Designing a nanobody against a Vibrionaceae acetyltransferase

Target acetyltransferase: MYMIERATIDDIEKLVEIQVSAFENDRKQCGSGPPGFDSHEYQTQCLERYSYFVIKSSSNVVGGFYYSLSEENLSLIRLFVDPNFQRQGLGGNALNFLINQVRTGMYIELETPTFSVEVQRFYEKSGFQKVQRIQYPSGSSYLYRKLC

Starting nanobody: EVQLVESGGGLVQPGGSLRLSCAASGVTSSINIMGWFRQAPGKGREFVATHSSYGTSSRTNYADSVKGRFTISRDNAGNSVYLQMNSLRAEDTAVYYCLFREYIERSPIGYYDYWGQGTQVTVSS

The two are predicted to dock like this:
Amino acid sequence: MYMIERATIDDIEKLVEIQVSAFENDRKQCGSGPPGFDSHEYQTQCLERYSYFVIKSSSNVVGGFYYSLSEENLSLIRLFVDPNFQRQGLGGNALNFLINQVRTGMYIELETPTFSVEVQRFYEKSGFQKVQRIQYPSGSSYLYRKLC
Amino acid sequence: EVQLVESGGGLVQPGGSLRLSCAASGVTSSINIMGWFRQAPGKGREFVATHSSYGTSSRTNYADSVKGRFTISRDNAGNSVYLQMNSLRAEDTAVYYCLFREYIERSPIGYYDYWGQGTQVTVSS
């Protein structure tokens, strides 16, 4: 049904296209999506800066995610799926991949905007717990964690 | 630290045009968003248009209510943003606020937002 592979420079155009579609609601709420979601240069830098993977369906890139890994936790920076492929379990499969990247006793953590209710439900159903609210000048987010 | 000065508001008849300007000072980041939000009496502040700068590339966004009538642009130095407003309607009456937004890389909502003091646009016959 799907494959998860390390992203390459050849994937960047498609990854940007998917993010522009996937973060349409964030754009409407905040006047923009998350950092660099629509920038080829920014996403190219993410390949070097983070562990960046594509989600494929039948050889087509339909989503992606990237994270950083420390000795104490995995920080999921972004997870996105083409709107036409959402609600098919692809996000859950990405989270299972991430669980296999950490040792027992480590946390997987992420932030999501307080206005992104459907995203919050997804992570809560996936076993993440809301641990604090973080206030920024532009709005607020929830920090979520899952103990693995 | 970032300061914004808006200008160009005023009174105009329906169908008329205005051009808003916003000059930023204290800018230290080349990866940022400038744009316009507006607030009508008794309502919340709503998105109008943004110009996102990503070094050598950029992208514009418009609220559906203004698409085709308003055009956002930015000078070569990236420190001033403009809103050309054409075919103005009574419902465009609002205080227009300039936004400067800098990303917090890790957070999907984490921005440092700086707002101008606002400039009044009134569309009335």

Residues are numbered sequentially along each chain, without an antibody scheme. The site centers on the target's loop from G31 to S39, flanked by helical residues such as R27, K28, E41 and Y42. The binder's framework and CDR2 meet this region, while CDR3 reaches the target's E111–P113 strand and Y136–S138 patch. All structures and binding outcomes here are computed, and none has been measured. Each variant is compared with the parent, the best design so far.

1. R59→L/D113→L replaces two charged binder residues. R59, in CDR2, forms a salt bridge with the target's D38, while D113, in CDR3, only grazes P137 and S138. The pair is predicted to neither help nor hurt binding, so the parent stays. L59 still packs against D38, and the binder's F37 gains contacts with the target's Q29 and G31. The salt bridge appears dispensable here, although gains elsewhere could mask its loss.

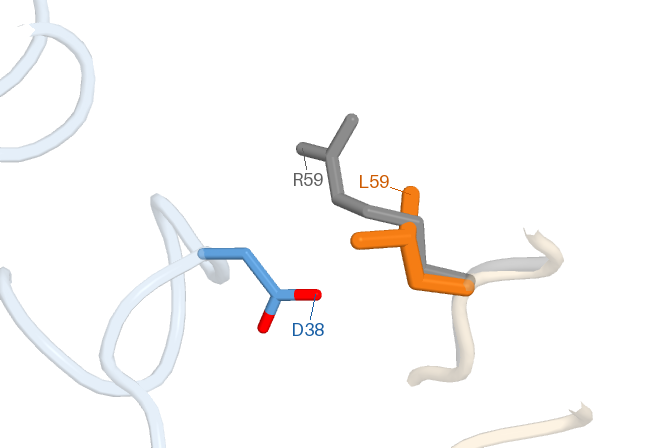
R59→L beside the target's D38, with the old side chain gray, the new one orange and target residues blue. Here and below, any dashes link polar atoms that lie close in one sampled model; only those that persist from model to model count as bonds in the text.

2. P108→T changes a CDR3 proline that rests on the target's E111, T112 and P113. With this mutation, the binder likely ranks above the parent, and the variant takes its place. T108 makes a backbone-to-backbone hydrogen bond with E111. Proline has no amide hydrogen and restricts the backbone, so replacing it plausibly helps the loop pair with the target's strand.

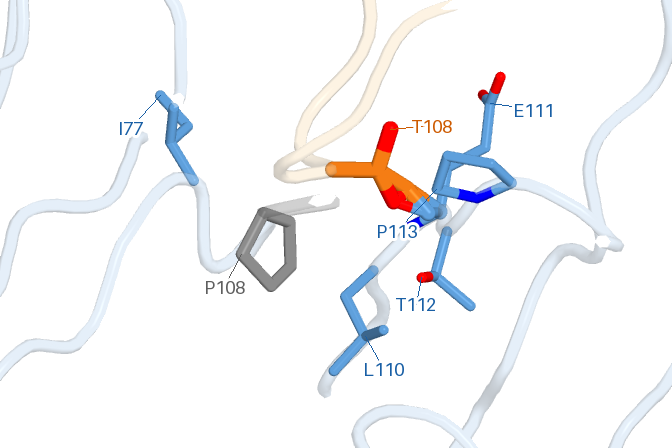
P108→T near the target's I77 and L110–P113.

3. S107→E/Y112→K alters two CDR3 positions. S107 hydrogen-bonds to the backbone of the target's E111, while Y112 lies across Y136 and S138–S140 and bonds to the backbone of S140 and S141. Introducing the pair sharply lowers predicted affinity, and it is dropped. No reliable binding pose emerges. A glutamate near E111 could be repelled, and lysine may suit the uncharged patch poorly, but the two effects cannot be separated.

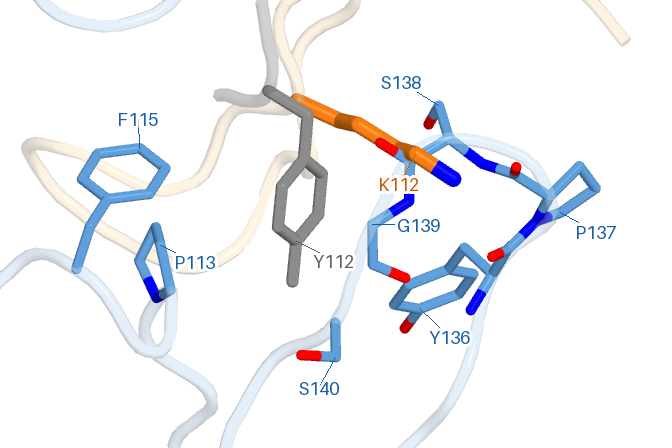
Y112→K near the target's P113, F115 and Y136–S140.

4. Y54→W/S57→D changes CDR2. Y54 packs against the target's P35, G36, S39 and Y42 and hydrogen-bonds to D38, while S57 bonds to E41. The predicted effect is strongly favorable, making this the new parent. W54 retains the P35, G36 and D38 contacts, and D57 bonds to S39 despite lying near the like-charged E41. The pose shifts, adding hydrogen bonds from the binder's N61 to the target's G31 and from its Y111 to S138. The gain may come from this reseating, and neither mutation can claim it alone.

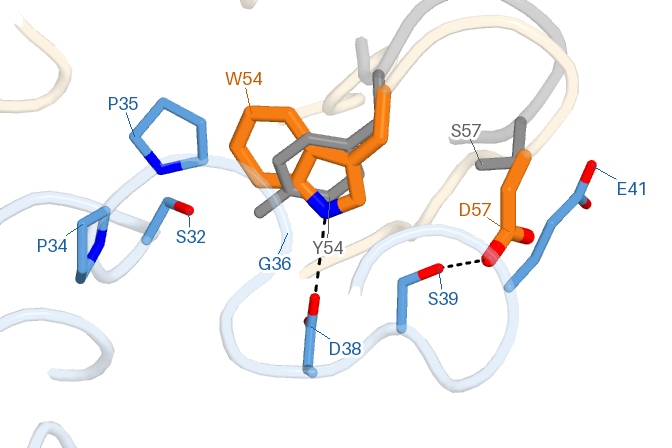
Y54→W/S57→D near the target's P34–G36, D38, S39 and E41.

5. R59→S/R101→L removes two binder arginines. R59 now packs against the target's D38 and S39 and bonds to the D38 backbone, while R101, in CDR3, only brushes C30. The pair is predicted to hurt binding badly and is discarded. S59 hydrogen-bonds to D38 but loses the packing, L101 remains marginal, and the pose moves. Serine may be too short to cover the loop, or R101 may matter more than its contacts suggest.

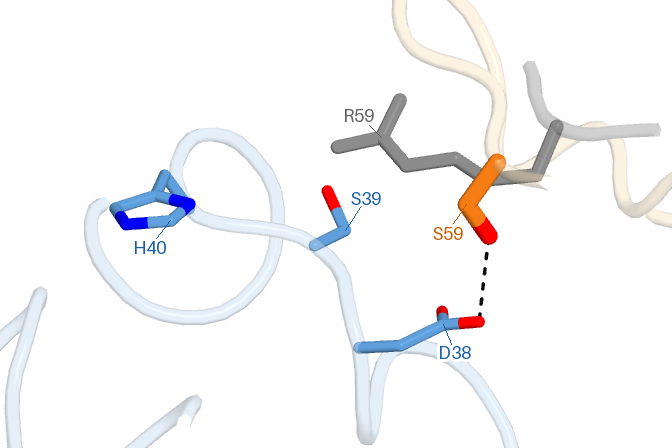
R59→S beside the target's D38, S39 and H40.

6. D57→M/R59→H replaces the CDR2 residues that hydrogen-bond to the target's S39 and the D38 backbone, respectively. With these mutations, the binder likely ranks below the parent, which is retained. M57 packs against E41 and Y42, and H59 against D38, but both hydrogen bonds disappear. Added packing and relief of the charge repulsion with E41 apparently do not repay that loss.

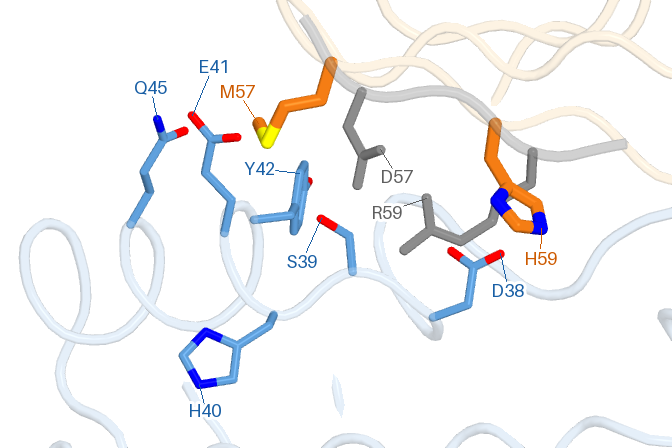
D57→M/R59→H near the target's D38–Y42 and Q45.

7. D57→P changes only the binder residue that bonds to the target's S39 and sits near E41. Introducing proline greatly lowers predicted affinity, so the parent stands. P57 makes no lasting contact, and the binder also loses the bonds from R59 to the D38 backbone and from Y111 to S138. Proline cannot reproduce aspartate's hydrogen bond and may also distort CDR2.

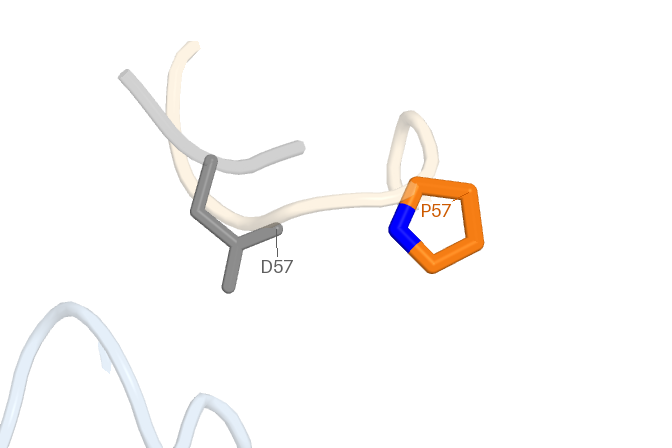
D57→P, with no target residue close enough to be drawn.

8. S52→D/R101→L changes two binder residues at the fringe of the interface. S52, in CDR2, just reaches the target's G31 and S32, and R101 just reaches C30. The computed effect is strongly unfavorable, and the pair is rejected. The model finds no convincing pose, which such light contacts do not explain. R101→L has now appeared in two much poorer variants, making it suspect without isolating it.

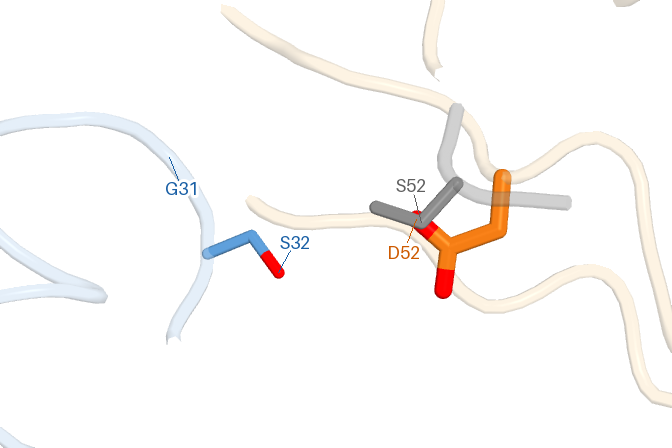
S52→D beside the target's G31 and S32.

9. W54→I replaces the CDR2 tryptophan that lies on the target's P35 and G36 and hydrogen-bonds to D38. This mutation is predicted to hurt binding severely, so W54 stays. No dependable pose is found. Isoleucine is hydrophobic, but has neither a flat ring to lay against proline and glycine nor a donor for D38, which probably accounts for the loss.

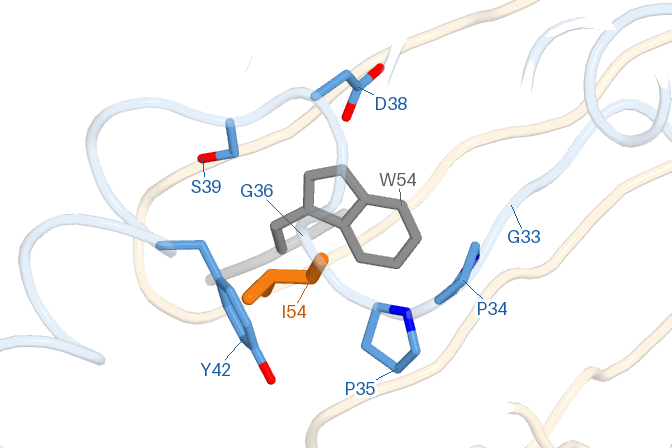
W54→I near the target's G33–G36, D38, S39 and Y42.

10. W54→F puts a smaller aromatic ring at the same contact with the target's P35, G36 and D38. With phenylalanine, the binder likely ranks far below the parent, which again stays. F54 touches only P35, and the binder's Y111 loses its bond to S138, although R59 gains a salt bridge with D38. A ring alone seems insufficient: tryptophan and the original tyrosine both also offer D38 a hydrogen bond.

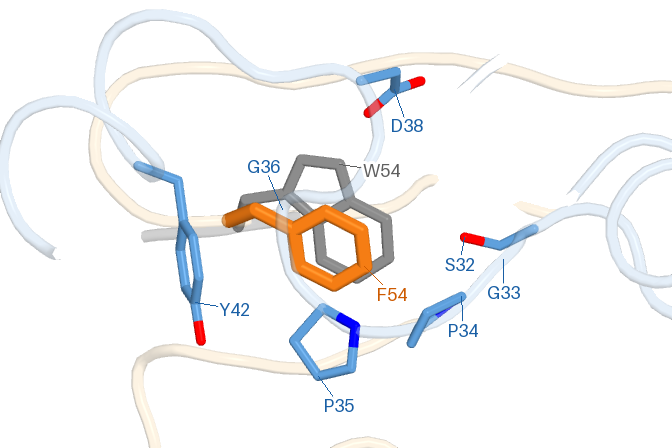
W54→F near the target's S32–G36, D38 and Y42.

11. W54→S/S107→Y shrinks the CDR2 residue on the target's P35, G36 and D38, and enlarges the CDR3 residue that hydrogen-bonds to E111. Introducing both lowers predicted affinity steeply, and neither is kept. The variant has no trustworthy pose. Given the single mutations at position 54, losing tryptophan could be enough to explain this, so little is learned about Y107.

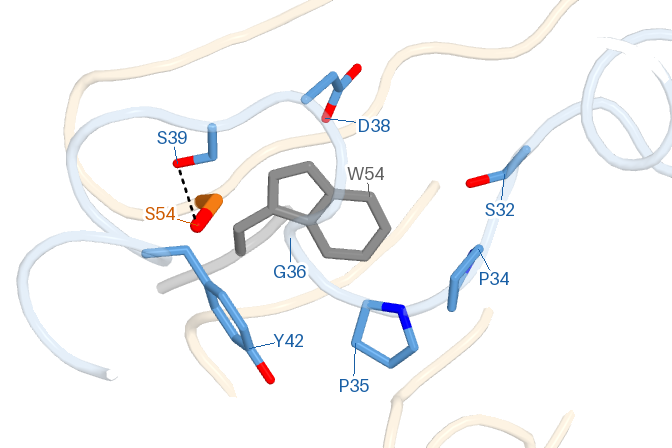
W54→S near the target's P34–G36, D38, S39 and Y42.

12. W54→S/I109→L pairs the same loss of the ring over the target's P35 and G36 with a change in CDR3, where I109 packs against T112 and P113. The prediction is highly unfavorable, leaving the parent in place. Again no pose is well supported. Serine probably cannot cover the loop, and any effect of the conservative leucine swap is hidden.

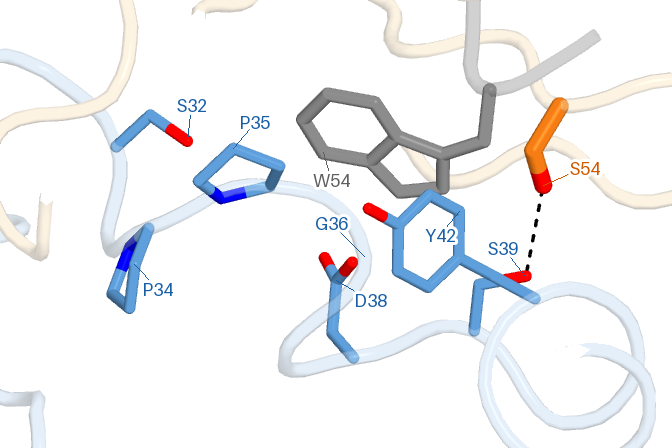
W54→S near the target's S32, P34–G36 and D38.

13. S53→R/Y112→T changes a CDR2 residue with no stable target contact and a CDR3 residue that now packs against Y136 and P137. The pair is predicted to help binding and is carried forward. R53 makes no stable contact either, and T112 touches only P137. Elsewhere, the binder's F47, D57 and Y62 gain contacts with the target's K28, E41 and R27, respectively, while N61 loses its bond to G31. The benefit may be indirect, since the mutated residues' own contacts do not explain it.

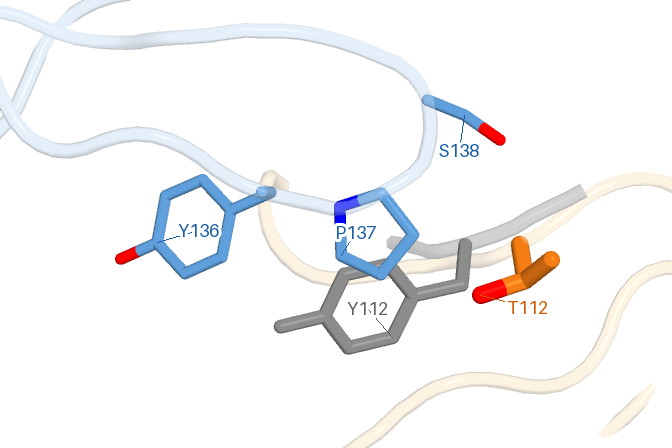
Y112→T beside the target's Y136, P137 and S138.

14. Y111→F removes the hydroxyl from a CDR3 residue that packs against the target's S138 and pairs with it backbone to backbone. With this mutation, the binder likely ranks alongside the parent, so Y111 is retained. F111 still packs against S138, without the backbone bond, and the binder's S107 gains a hydrogen bond to the target's Y136. The hydroxyl seems to contribute little.

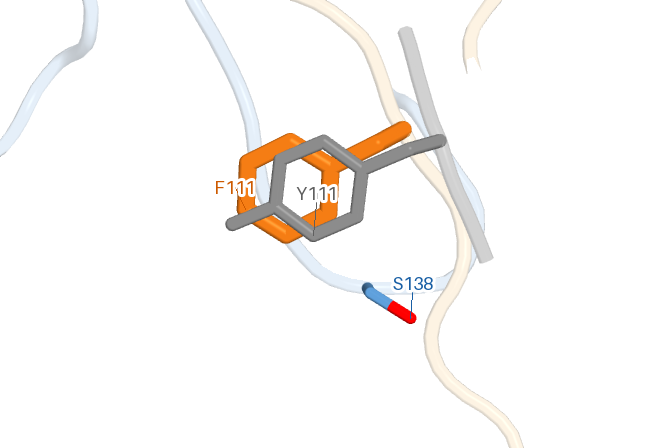
Y111→F beside the target's S138.

15. S107→Q lengthens a CDR3 residue that, in the current parent, only skims the target's P35. Introducing glutamine leaves predicted affinity about the same, and the parent is unchanged. Q107 finds no consistent partner, and the binder's T108 loses its packing against P35. Position 107 appears to do little direct work in this pose.

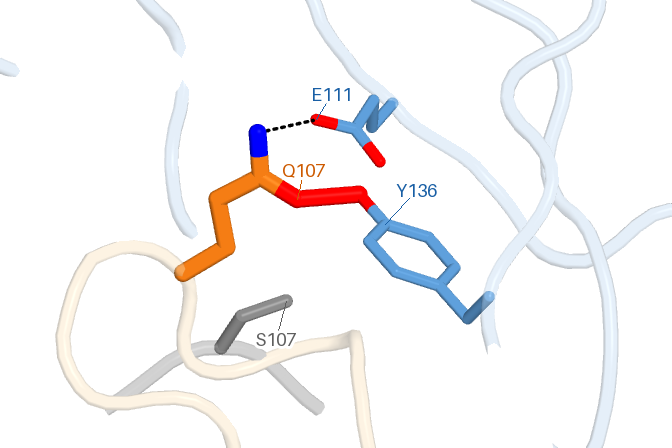
S107→Q near the target's E111 and Y136.

16. Y103→I/T112→I changes two CDR3 residues that rest on target prolines, P35 and P137 respectively. The computed effect is very unfavorable, and the pair is set aside. I103 still touches P35, and I112 reaches both Y136 and P137. Some contacts appear elsewhere, but the binder's I31, F37 and F47 lose their packing against the target's P35, C30 and K28. Losing the ring at 103 may unsettle the fit, though I112 could also be responsible.

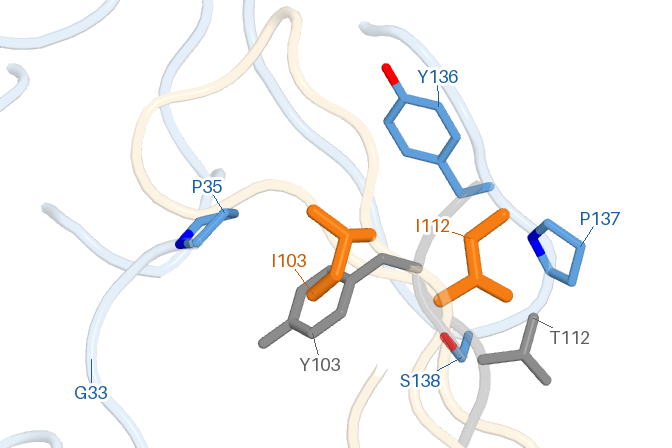
Y103→I/T112→I near the target's G33, P35 and Y136–S138.

17. Y103→W/R106→G enlarges the CDR3 ring on the target's P35 and removes an arginine that hydrogen-bonds to Y42 but lies near the like-charged R49. The pair is predicted to help binding and becomes the parent. W103 packs against P35, while G106 makes no persistent contact. A broader ring, less repulsion or a more flexible loop could each contribute.

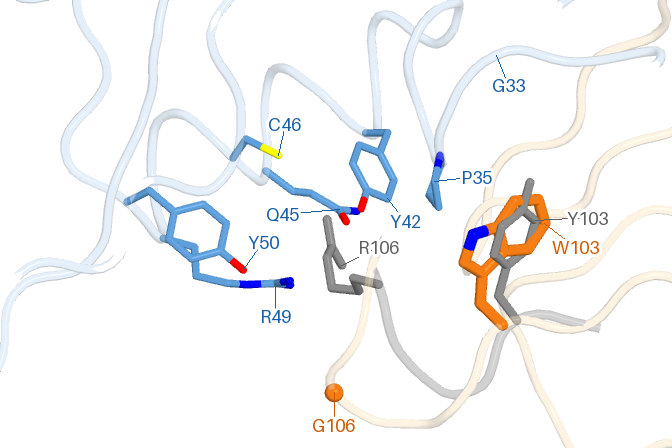
Y103→W/R106→G near the target's G33, P35, Y42 and R49.

This last variant is the best overall. It carries S53→R/Y54→W/S57→D/Y103→W/R106→G/P108→T/Y112→T, has a confidently modelled interface and is predicted to bind far better than the starting nanobody.

Final nanobody: EVQLVESGGGLVQPGGSLRLSCAASGVTSSINIMGWFRQAPGKGREFVATHSRWGTDSRTNYADSVKGRFTISRDNAGNSVYLQMNSLRAEDTAVYYCLFREWIEGSTIGYTDYWGQGTQVTVSS

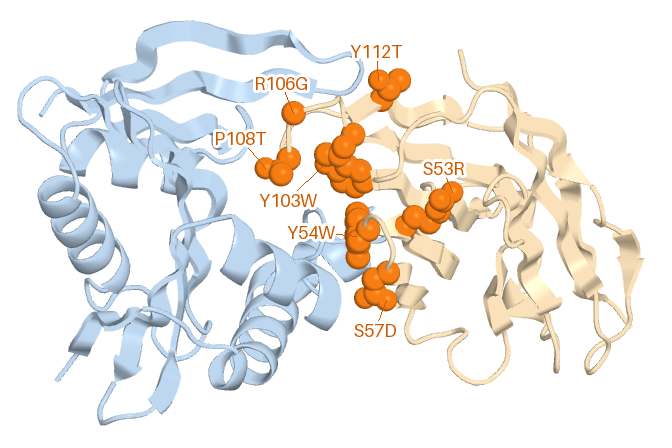
The final complex, with the target pale blue, the binder pale orange and side chains that differ from the start as orange spheres.

The predictions favor a binder that covers the target's P35 and G36 with flat rings and hydrogen-bonds to D38 and S39. Binder position 54 is the clearest requirement, with tryptophan supplying both ring and donor. Aspartate at 57 bonds to S39, arginine at 59 holds D38, and a second tryptophan at 103 shares P35. Around these, the framework's F37, F47, N61, Y62 and D64 meet the target's R27–G31 stretch, while CDR3's I104, I109, Y111, T112 and D113 cover P113 and Y136–S138.

Threonine is favored over proline at binder position 108, and small side chains suffice at 106 and 112. Phenylalanine at 111 and glutamine at 107 are tolerated without gain. The predictions argue against isoleucine, phenylalanine or serine at 54 and proline at 57. They also suggest caution with replacing R101, removing the ring at 103 or adding charge at 52, 107 or 112, although each of these was tested only alongside another mutation.